Substitutions in a minibinder against a DUF721 domain-containing protein

The target was a DUF721 domain-containing protein from a Thermotogota bacterium, possibly a single domain of it. The site was a largely hydrophobic helical surface, edged by charged residues and the target's N-terminal loop. All structures and outcomes here were computed, with a prediction rather than an experiment deciding each comparison.

Target sequence: MRSLLTIGEVFRELARRDRFYEKLLVMSIGKKWEEIVGKPVAERSWIDDFSNGVLYVVTDDPVWHEELTFMSRHIIDRVNRMLGETLVNKIVIRRVKRWKNTTPRV

Starting binder sequence: MSEEEIEALRRRMARVAEKYGNPILGFLLEDLLDFYVRSDSPEDKQRYLDYILGIIEEIEAAQ

Co-folded model of the target and the binder:
């Protein structure tokens, strides 16, 4: 029998045992991505991964790379409020080659 | 897993999510159930069920 834990502590423990739980979090945040960053940004970017408090965001456009970087603190605050827990500490934004028909809004 | 068992699981999920009132729990469980329903692989279906039950049991044990 485990001691009492917050929901955030349960998630962190589960993620330590199986990183699949972090991928589930990616999908959950992705469903709200347009709401968080707005439609123009969401059409050219997506959440790629979450690991050890770091949210990885990708874009195929250098203009939106800079815009996402500028918005980073705002995005962190919104995501953590949506989750009800302070789980995201940092955002890393990566640029990738064009991927048409990948729809990672999840 | 039968339709009756899935429905009982849904009720258990809703009870756990409501009791803790944390959005992350609801998001994770709904995504796992969607994966379960949409999967054609019995191995993947079982894995998704194991994840769902693992989350629920950890939360219920924390009470």
């Amino acid at each position: 029998m485990r001691s009492l834990l917050t929901i955030g502590e349960v998630f962190r423990e589960l993620a330590r045992r199986d990183r699949f739980y972090e991928k589930l979090l990616v999908m959950s945040i992705g469903k709200k991505w347009e709401e968080i960053v707005g439609k123009p940004v969401a059409e050219r970017s997506w959440i790629d991964d979450f690991s050890n408090g770091v949210l990885y965001v990708v874009t195929d456009d250098p203009v939106w790379h800079e815009e996402l970087t500028f918005m980073s603190r705002h995005i962190i605050d919104r995501v953590n409020r949506m989750l009800g827990e302070t789980l995201v500490n940092k955002i890393v934004i990566r640029r990738v080659k064009r991927w048409k028909n990948t729809t990672p809004r999840v | 897993m039968s339709e009756e068992e899935i429905e009982a699981l849904r009720r258990r999920m809703a009870r756990v999510a409501e009791k803790y009132g944390n959005p992350i729990l609801g998001f994770l469980l709904e995504d796992l159930l969607d994966f379960y329903v949409r999967s054609d692989s019995p191995e993947d279906k079982q894995r998704y069920l194991d994840y769902i039950l693992g989350i629920i049991e950890e939360i219920e044990a924390a009470q």

The binder had 63 residues in three helices. Its second helix lay against target Phe11, Leu24, Ser28 and Met82, and its third ran past target Val10, Arg17, Asp18, Phe20 and Tyr21. Each mutant carried substitutions in the binder and was compared with the parent, the best design up to then.

Changing phenylalanine 27 to methionine and glutamate 58 to aspartate made the modelled interaction much weaker. The mutant could not be placed reliably. Phe27, in the second helix, had rested on target Ser28, Met82 and Leu83, while Glu58, in the third, had formed salt bridges with target Arg2 and Arg17. Losing the ring or shortening the acid could have been responsible.

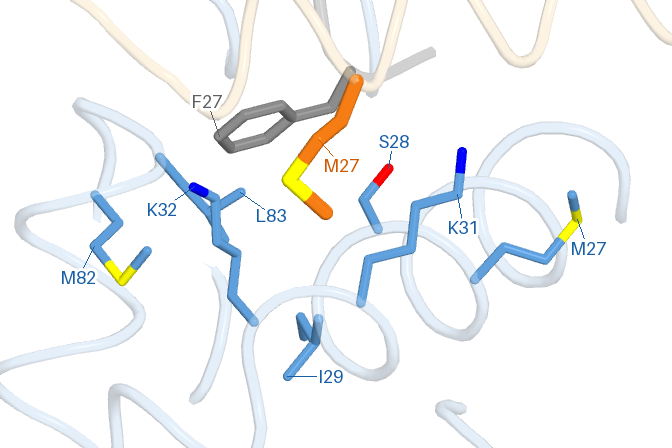
Phenylalanine 27 to methionine near target Ser28, Met82 and Leu83, with the old side chain gray, the new one orange and target residues blue. Dashes in these pictures mark polar contacts in a single prediction; the discussion ignores those that don't recur across predictions.

With alanine 62 to serine, the predicted interaction became much stronger. Near the binder's C-terminus, alanine had only grazed target Leu4 and Leu5. Serine settled against Leu5 and made a backbone-to-backbone hydrogen bond with it, and binder Gln63 also bonded to that backbone. Binder Leu25 reached target Ile7. The gain probably came from a better seating of the target's loop rather than a bond from the hydroxyl. This mutant became the parent.

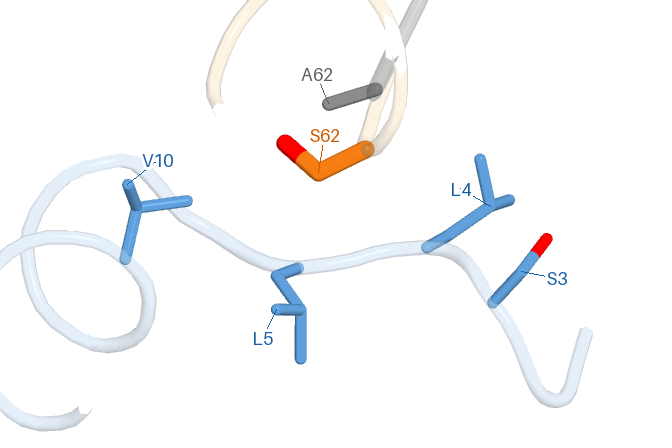
Alanine 62 to serine beside target Leu4 and Leu5.

Tyrosine 51 to lysine, in the third helix, greatly weakened the computed interaction. Tyrosine had hydrogen-bonded to target Asp18 and lain against Phe20 and Tyr21. Lysine kept those aromatic neighbours and formed a salt bridge with Asp18, but binder Ser62 lost its backbone bond to target Leu5. In this setting, the new charge pair apparently did not make up for the lost ring and loop bond.

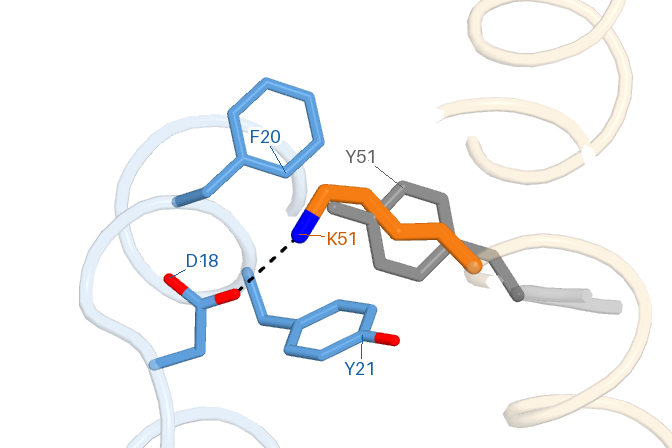
Tyrosine 51 to lysine with target Asp18, Phe20 and Tyr21.

A mutant combining phenylalanine 27 to glutamine and tyrosine 51 to glutamine had a far weaker modelled interaction. Its position on the target was uncertain. The substitutions removed one ring from target Lys32 and Met82 and another from target Phe20 and Tyr21, surfaces that a polar amide probably covers less well.

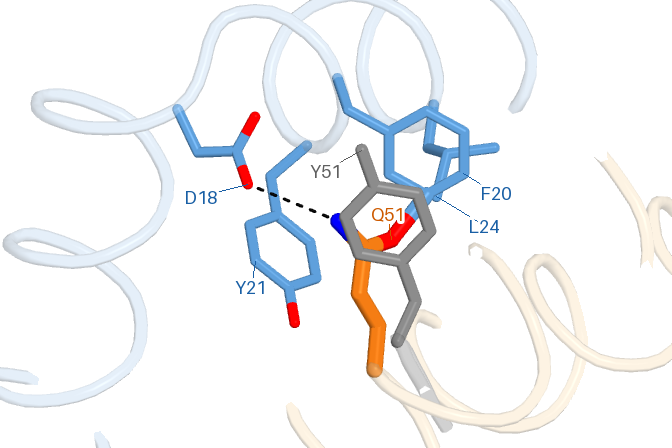
Tyrosine 51 to glutamine near target Asp18, Phe20 and Tyr21.

Tyrosine 20 to histidine together with tyrosine 51 to lysine left the predicted interaction much weaker. No dependable binding mode emerged. Binder Tyr20, in the first helix, had only brushed target Ile7, and since the lysine was already costly alone, histidine's share was unclear.

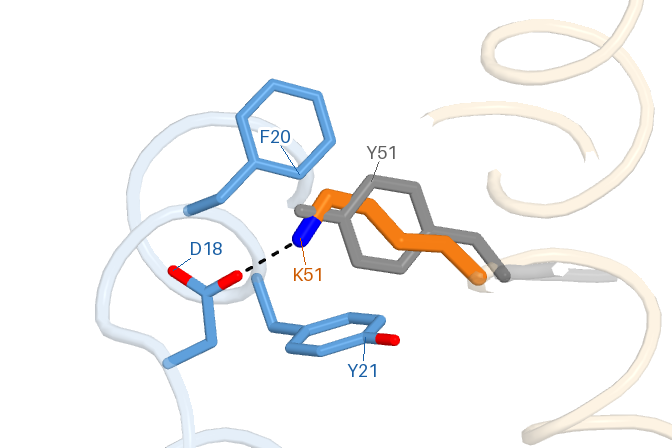
Tyrosine 51 to lysine beside target Asp18, Phe20 and Tyr21.

After asparagine 22 to tyrosine, phenylalanine 27 to leucine and aspartate 31 to tyrosine, the computed interaction weakened sharply. The model could not settle on a placement. Binder Asn22, in a loop, had hydrogen-bonded to target Glu85, and binder Asp31, in the second helix, had bonded to target Ser28 and paired with Lys31. Bulky tyrosines may have disrupted these polar links, though the ring at position 27 was also gone.

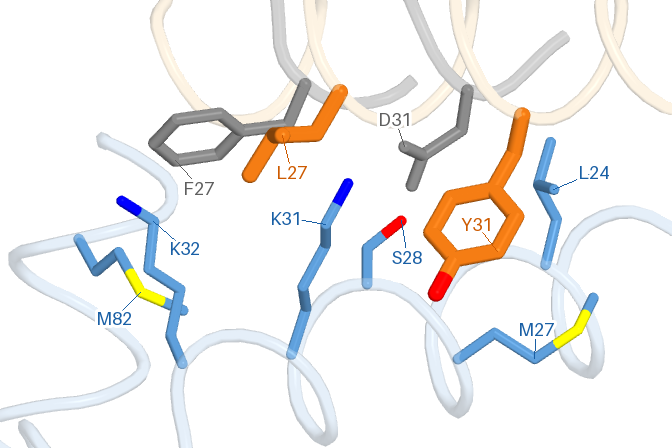
Aspartate 31 to tyrosine and phenylalanine 27 to leucine near target Ser28, Lys31, Lys32 and Met82.

Tyrosine 51 to lysine, glycine 54 to arginine and glutamate 58 to valine, all in the third helix, gave a much weaker modelled interaction. Lysine again paired with target Asp18. Where glycine had made no lasting contact, arginine formed a salt bridge with target Glu13 and touched Leu14, but sat near the like charge of Arg17. Valine kept target Val10 while giving up Leu14 and the Arg17 salt bridge. Added charge pairs were evidently not enough to rescue this combination.

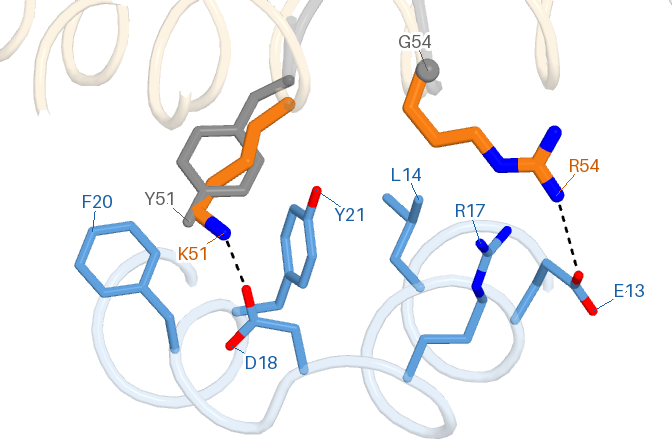
Tyrosine 51 to lysine and glycine 54 to arginine with target Glu13, Arg17 and Asp18.

Leucine 28 to alanine, tyrosine 51 to lysine and isoleucine 59 to valine together strengthened the predicted interaction. The binder shifted on the target. Ala28, in the second helix, kept target Phe11 and Leu24, left target Leu25 and gained a backbone hydrogen bond to target Ser28. Val59, in the third, kept target Val10 but left Ile7. Lys51 paired with target Asp18 and touched Phe20, Tyr21 and now Val106. Binder Tyr20 gained hydrogen bonds to the backbone of target Leu5, Thr6 and Ile7, while binder Asn22 lost its bond to target Glu85. The smaller side chains may have allowed a fit that accommodated lysine. All three substitutions were carried forward.

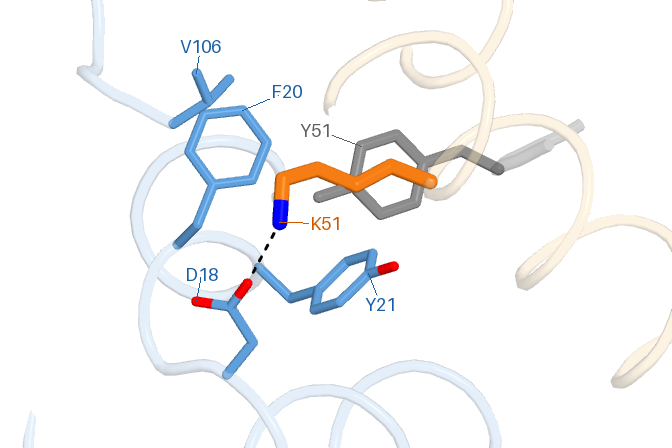
Tyrosine 51 to lysine among target Asp18, Phe20, Tyr21 and Val106.

The computed interaction became far weaker with phenylalanine 35 to leucine, lysine 51 to tyrosine and serine 62 to alanine. In the second helix, Phe35 had covered target Phe20, Met27 and Pro104, whereas leucine scarcely reached the first two. Tyr51 traded the salt bridge to target Asp18 for a hydrogen bond and lost Val106, and Ala62 still touched target Leu5. Thinner packing and reversal of the earlier serine gain were both plausible causes.

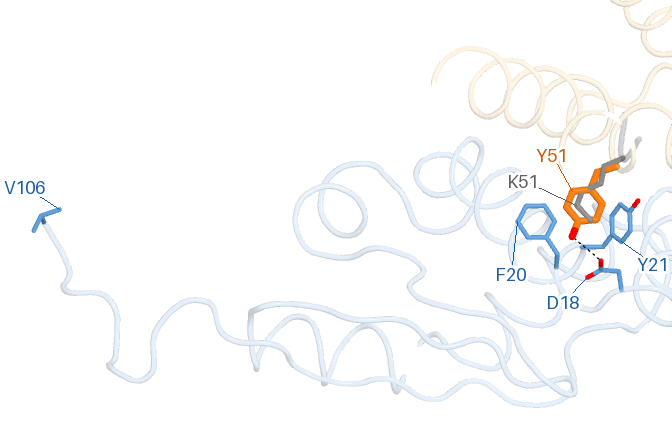
Lysine 51 to tyrosine near target Asp18, Phe20, Tyr21 and Val106.

Pairing lysine 51 to arginine with isoleucine 55 to leucine made the modelled interaction stronger. Arginine retained the salt bridge to target Asp18 and contact with Phe20 and Tyr21, lost Val106 and added a backbone hydrogen bond to Tyr21. One turn along, Leu55 kept target Leu14 but left Tyr21, and binder Glu58 gained Leu14. Arginine's flat, charged tip may suit an acid flanked by rings, though neither substitution was tested alone. This became the parent.

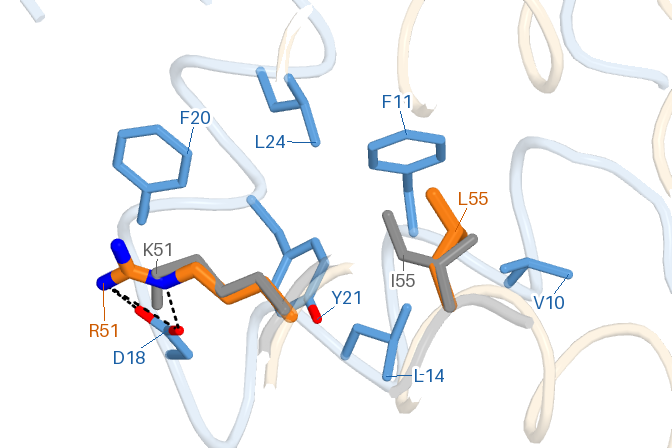
Lysine 51 to arginine and isoleucine 55 to leucine with target Leu14, Asp18 and Tyr21.

Arginine 51 to lysine with glutamate 58 to valine weakened the predicted interaction. Lysine reproduced arginine's contacts, and valine still touched target Val10, Glu13 and Leu14. The visible loss, and a possible contributor, was the salt bridge to target Arg17.

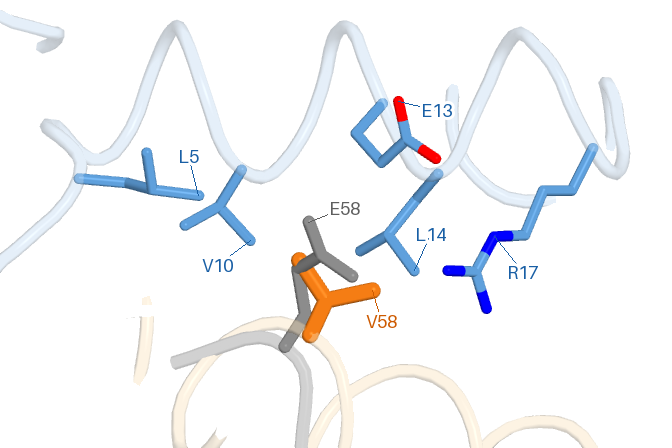
Glutamate 58 to valine near target Val10, Glu13, Leu14 and Arg17.

Glycine 54 to arginine alone left the computed interaction essentially unchanged. Glycine had been at the fringe of target Leu14 and Tyr21. Arginine came near the positive target Arg17 without apparent cost, and the parent was kept.

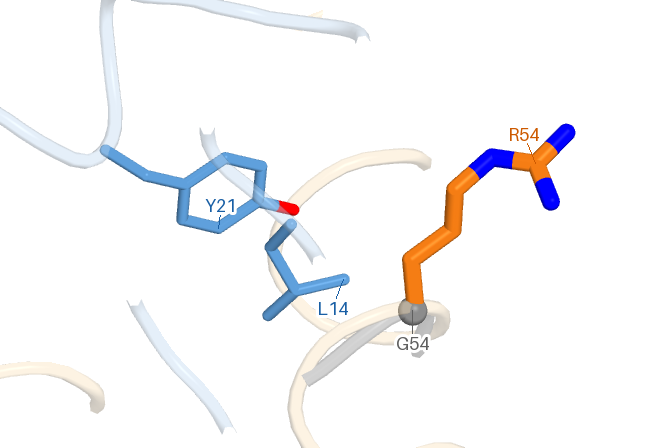
Glycine 54 to arginine beside target Leu14 and Tyr21.

With phenylalanine 35 to methionine, glycine 54 to arginine and glutamate 58 to valine, the modelled interaction stayed about level. Methionine held target Phe20 and Met27 but lost Val106, and arginine leaned on target Leu14. Valine gave up target Glu13 and the Arg17 salt bridge, so that bridge appeared dispensable in this combination. The parent stayed.

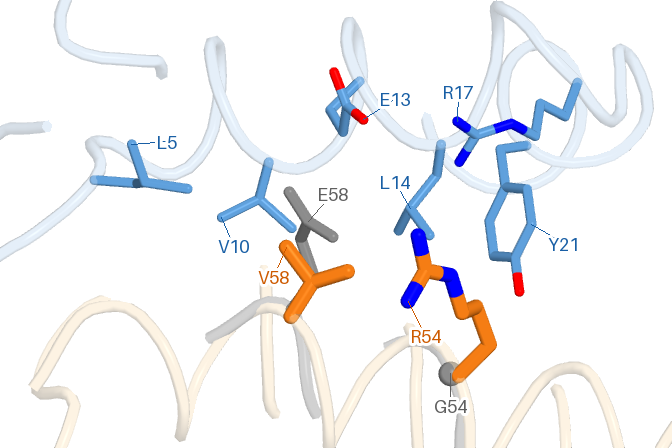
Glutamate 58 to valine and glycine 54 to arginine near target Val10, Leu14 and Arg17.

Methionine 13 to alanine, arginine 51 to lysine and glutamate 58 to valine produced a weaker predicted interaction. Position 13, in the first helix, had no steady target contact before or after. Lysine again kept arginine's partners and valine lost target Arg17, echoing the earlier result for that pair.

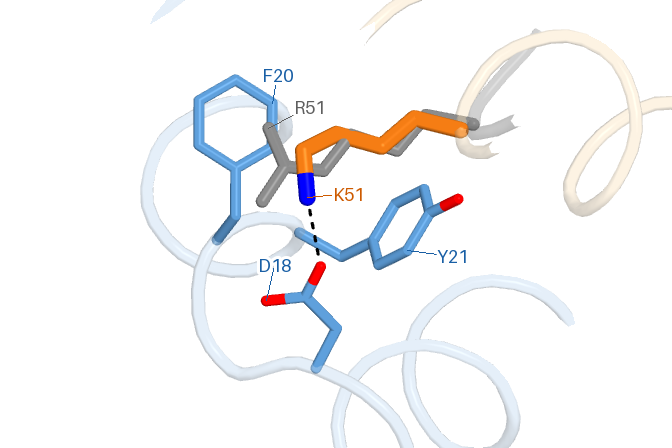
Arginine 51 to lysine with target Asp18, Phe20 and Tyr21.

Phenylalanine 35 to isoleucine, aspartate 50 to threonine and glutamate 58 to lysine made the computed interaction far weaker. No placement was trustworthy. Binder Asp50 had only skimmed target Tyr21. Likelier causes were a branched side chain fitting poorly over target Phe20 and Met27, or a positive charge replacing the partner of target Arg17.

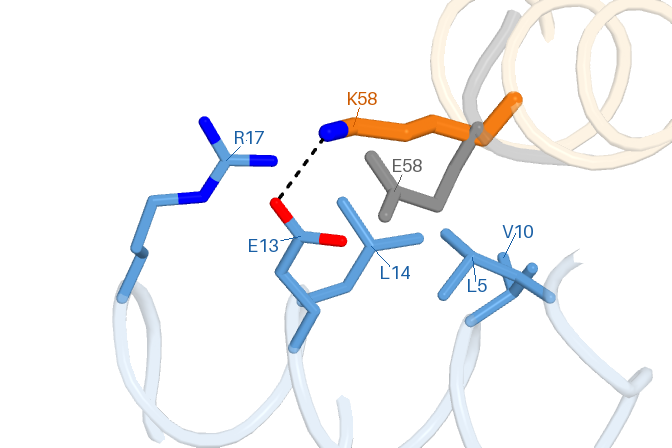
Glutamate 58 to lysine near target Glu13, Leu14 and Arg17.

Arginine 51 to lysine plus glycine 54 to arginine made little difference to the modelled interaction. Lysine preserved the contacts with target Asp18, Phe20 and Tyr21, while Arg54 touched target Leu14 near Arg17. Either basic residue therefore seemed workable at 51 with binder Glu58 present. Neither substitution was kept.

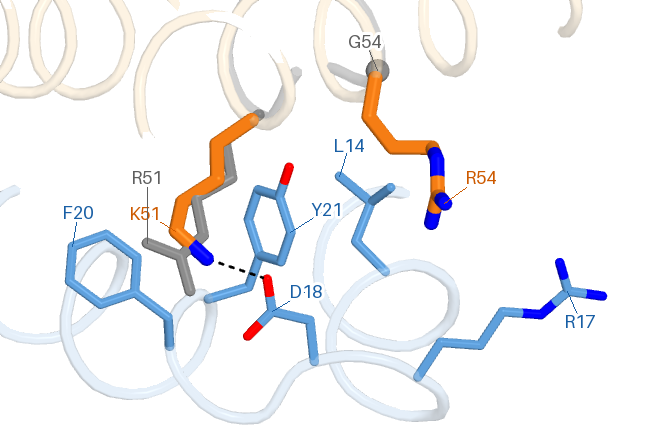
Arginine 51 to lysine and glycine 54 to arginine with target Leu14, Arg17 and Asp18.

For asparagine 22 to methionine, phenylalanine 27 to glutamine and tyrosine 48 to leucine, the predicted interaction was much weaker. The binder's position was unresolved. Asn22 had hydrogen-bonded to the backbone of target Met82, Phe27 had lain across target Ser28, Lys31 and Lys32, and Tyr48, in the third helix, had touched target Phe20. Any of these losses could have mattered.

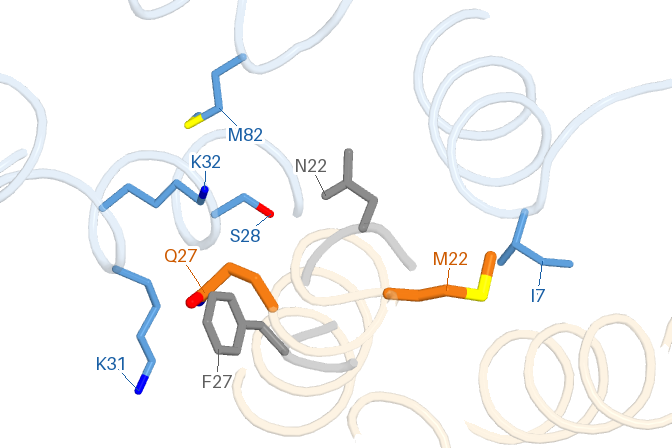
Phenylalanine 27 to glutamine and asparagine 22 to methionine near target Ile7, Lys32 and Met82.

Leucine 25 to isoleucine with alanine 28 to proline greatly weakened the modelled interaction. The complex could not be predicted with confidence. Binder Leu25 had touched target Ile7, and binder Ala28 target Leu24. Proline lacks the amide hydrogen a helix needs and may have distorted the second helix.

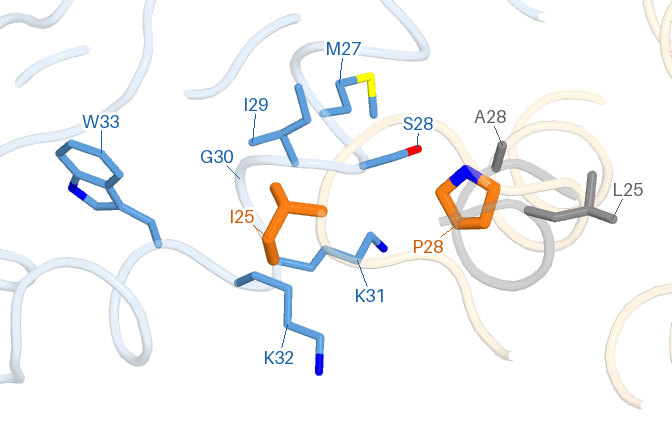
Alanine 28 to proline and leucine 25 to isoleucine, laid onto the parent's pose, near target Ser28, Lys31 and Lys32.

The best design carried leucine 28 to alanine, tyrosine 51 to arginine, isoleucine 55 to leucine, isoleucine 59 to valine and alanine 62 to serine. Its interface was confidently modelled, and its predicted interaction was far stronger than at the start.

Final binder sequence: MSEEEIEALRRRMARVAEKYGNPILGFALEDLLDFYVRSDSPEDKQRYLDRILGLIEEVEASQ

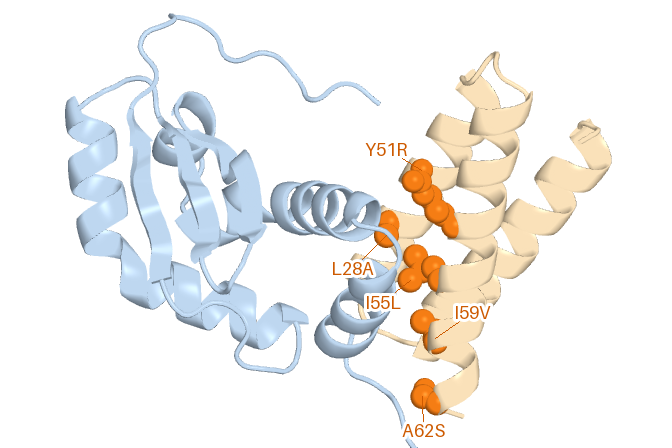
The final complex, with the target pale blue, the binder pale orange and side chains that differ from the start as orange spheres.

The predictions favored hydrophobic coverage with polar anchors at its edges. Binder Ile24 and Leu25 covered target Ile7, binder Leu32, Phe35 and Tyr48 gathered around target Phe20, and binder Leu55 and Val59 met target Leu14 and Val10. The target's N-terminal loop was held by binder Tyr20 and Ser62, the serine being the only gain traced to a single substitution. Position 51 favored a long basic side chain facing target Asp18, but only once positions 28 and 59 were smaller. Binder Asp31 and Glu58 supplied acids for target Lys31 and Arg17, although the latter pairing was sometimes dispensable, and position 54 tolerated arginine without benefit. The changes to avoid, each seen only alongside others, were replacing binder Phe27 or Asn22, leucine or isoleucine at 35, aspartate or lysine at 58, and proline within the second helix.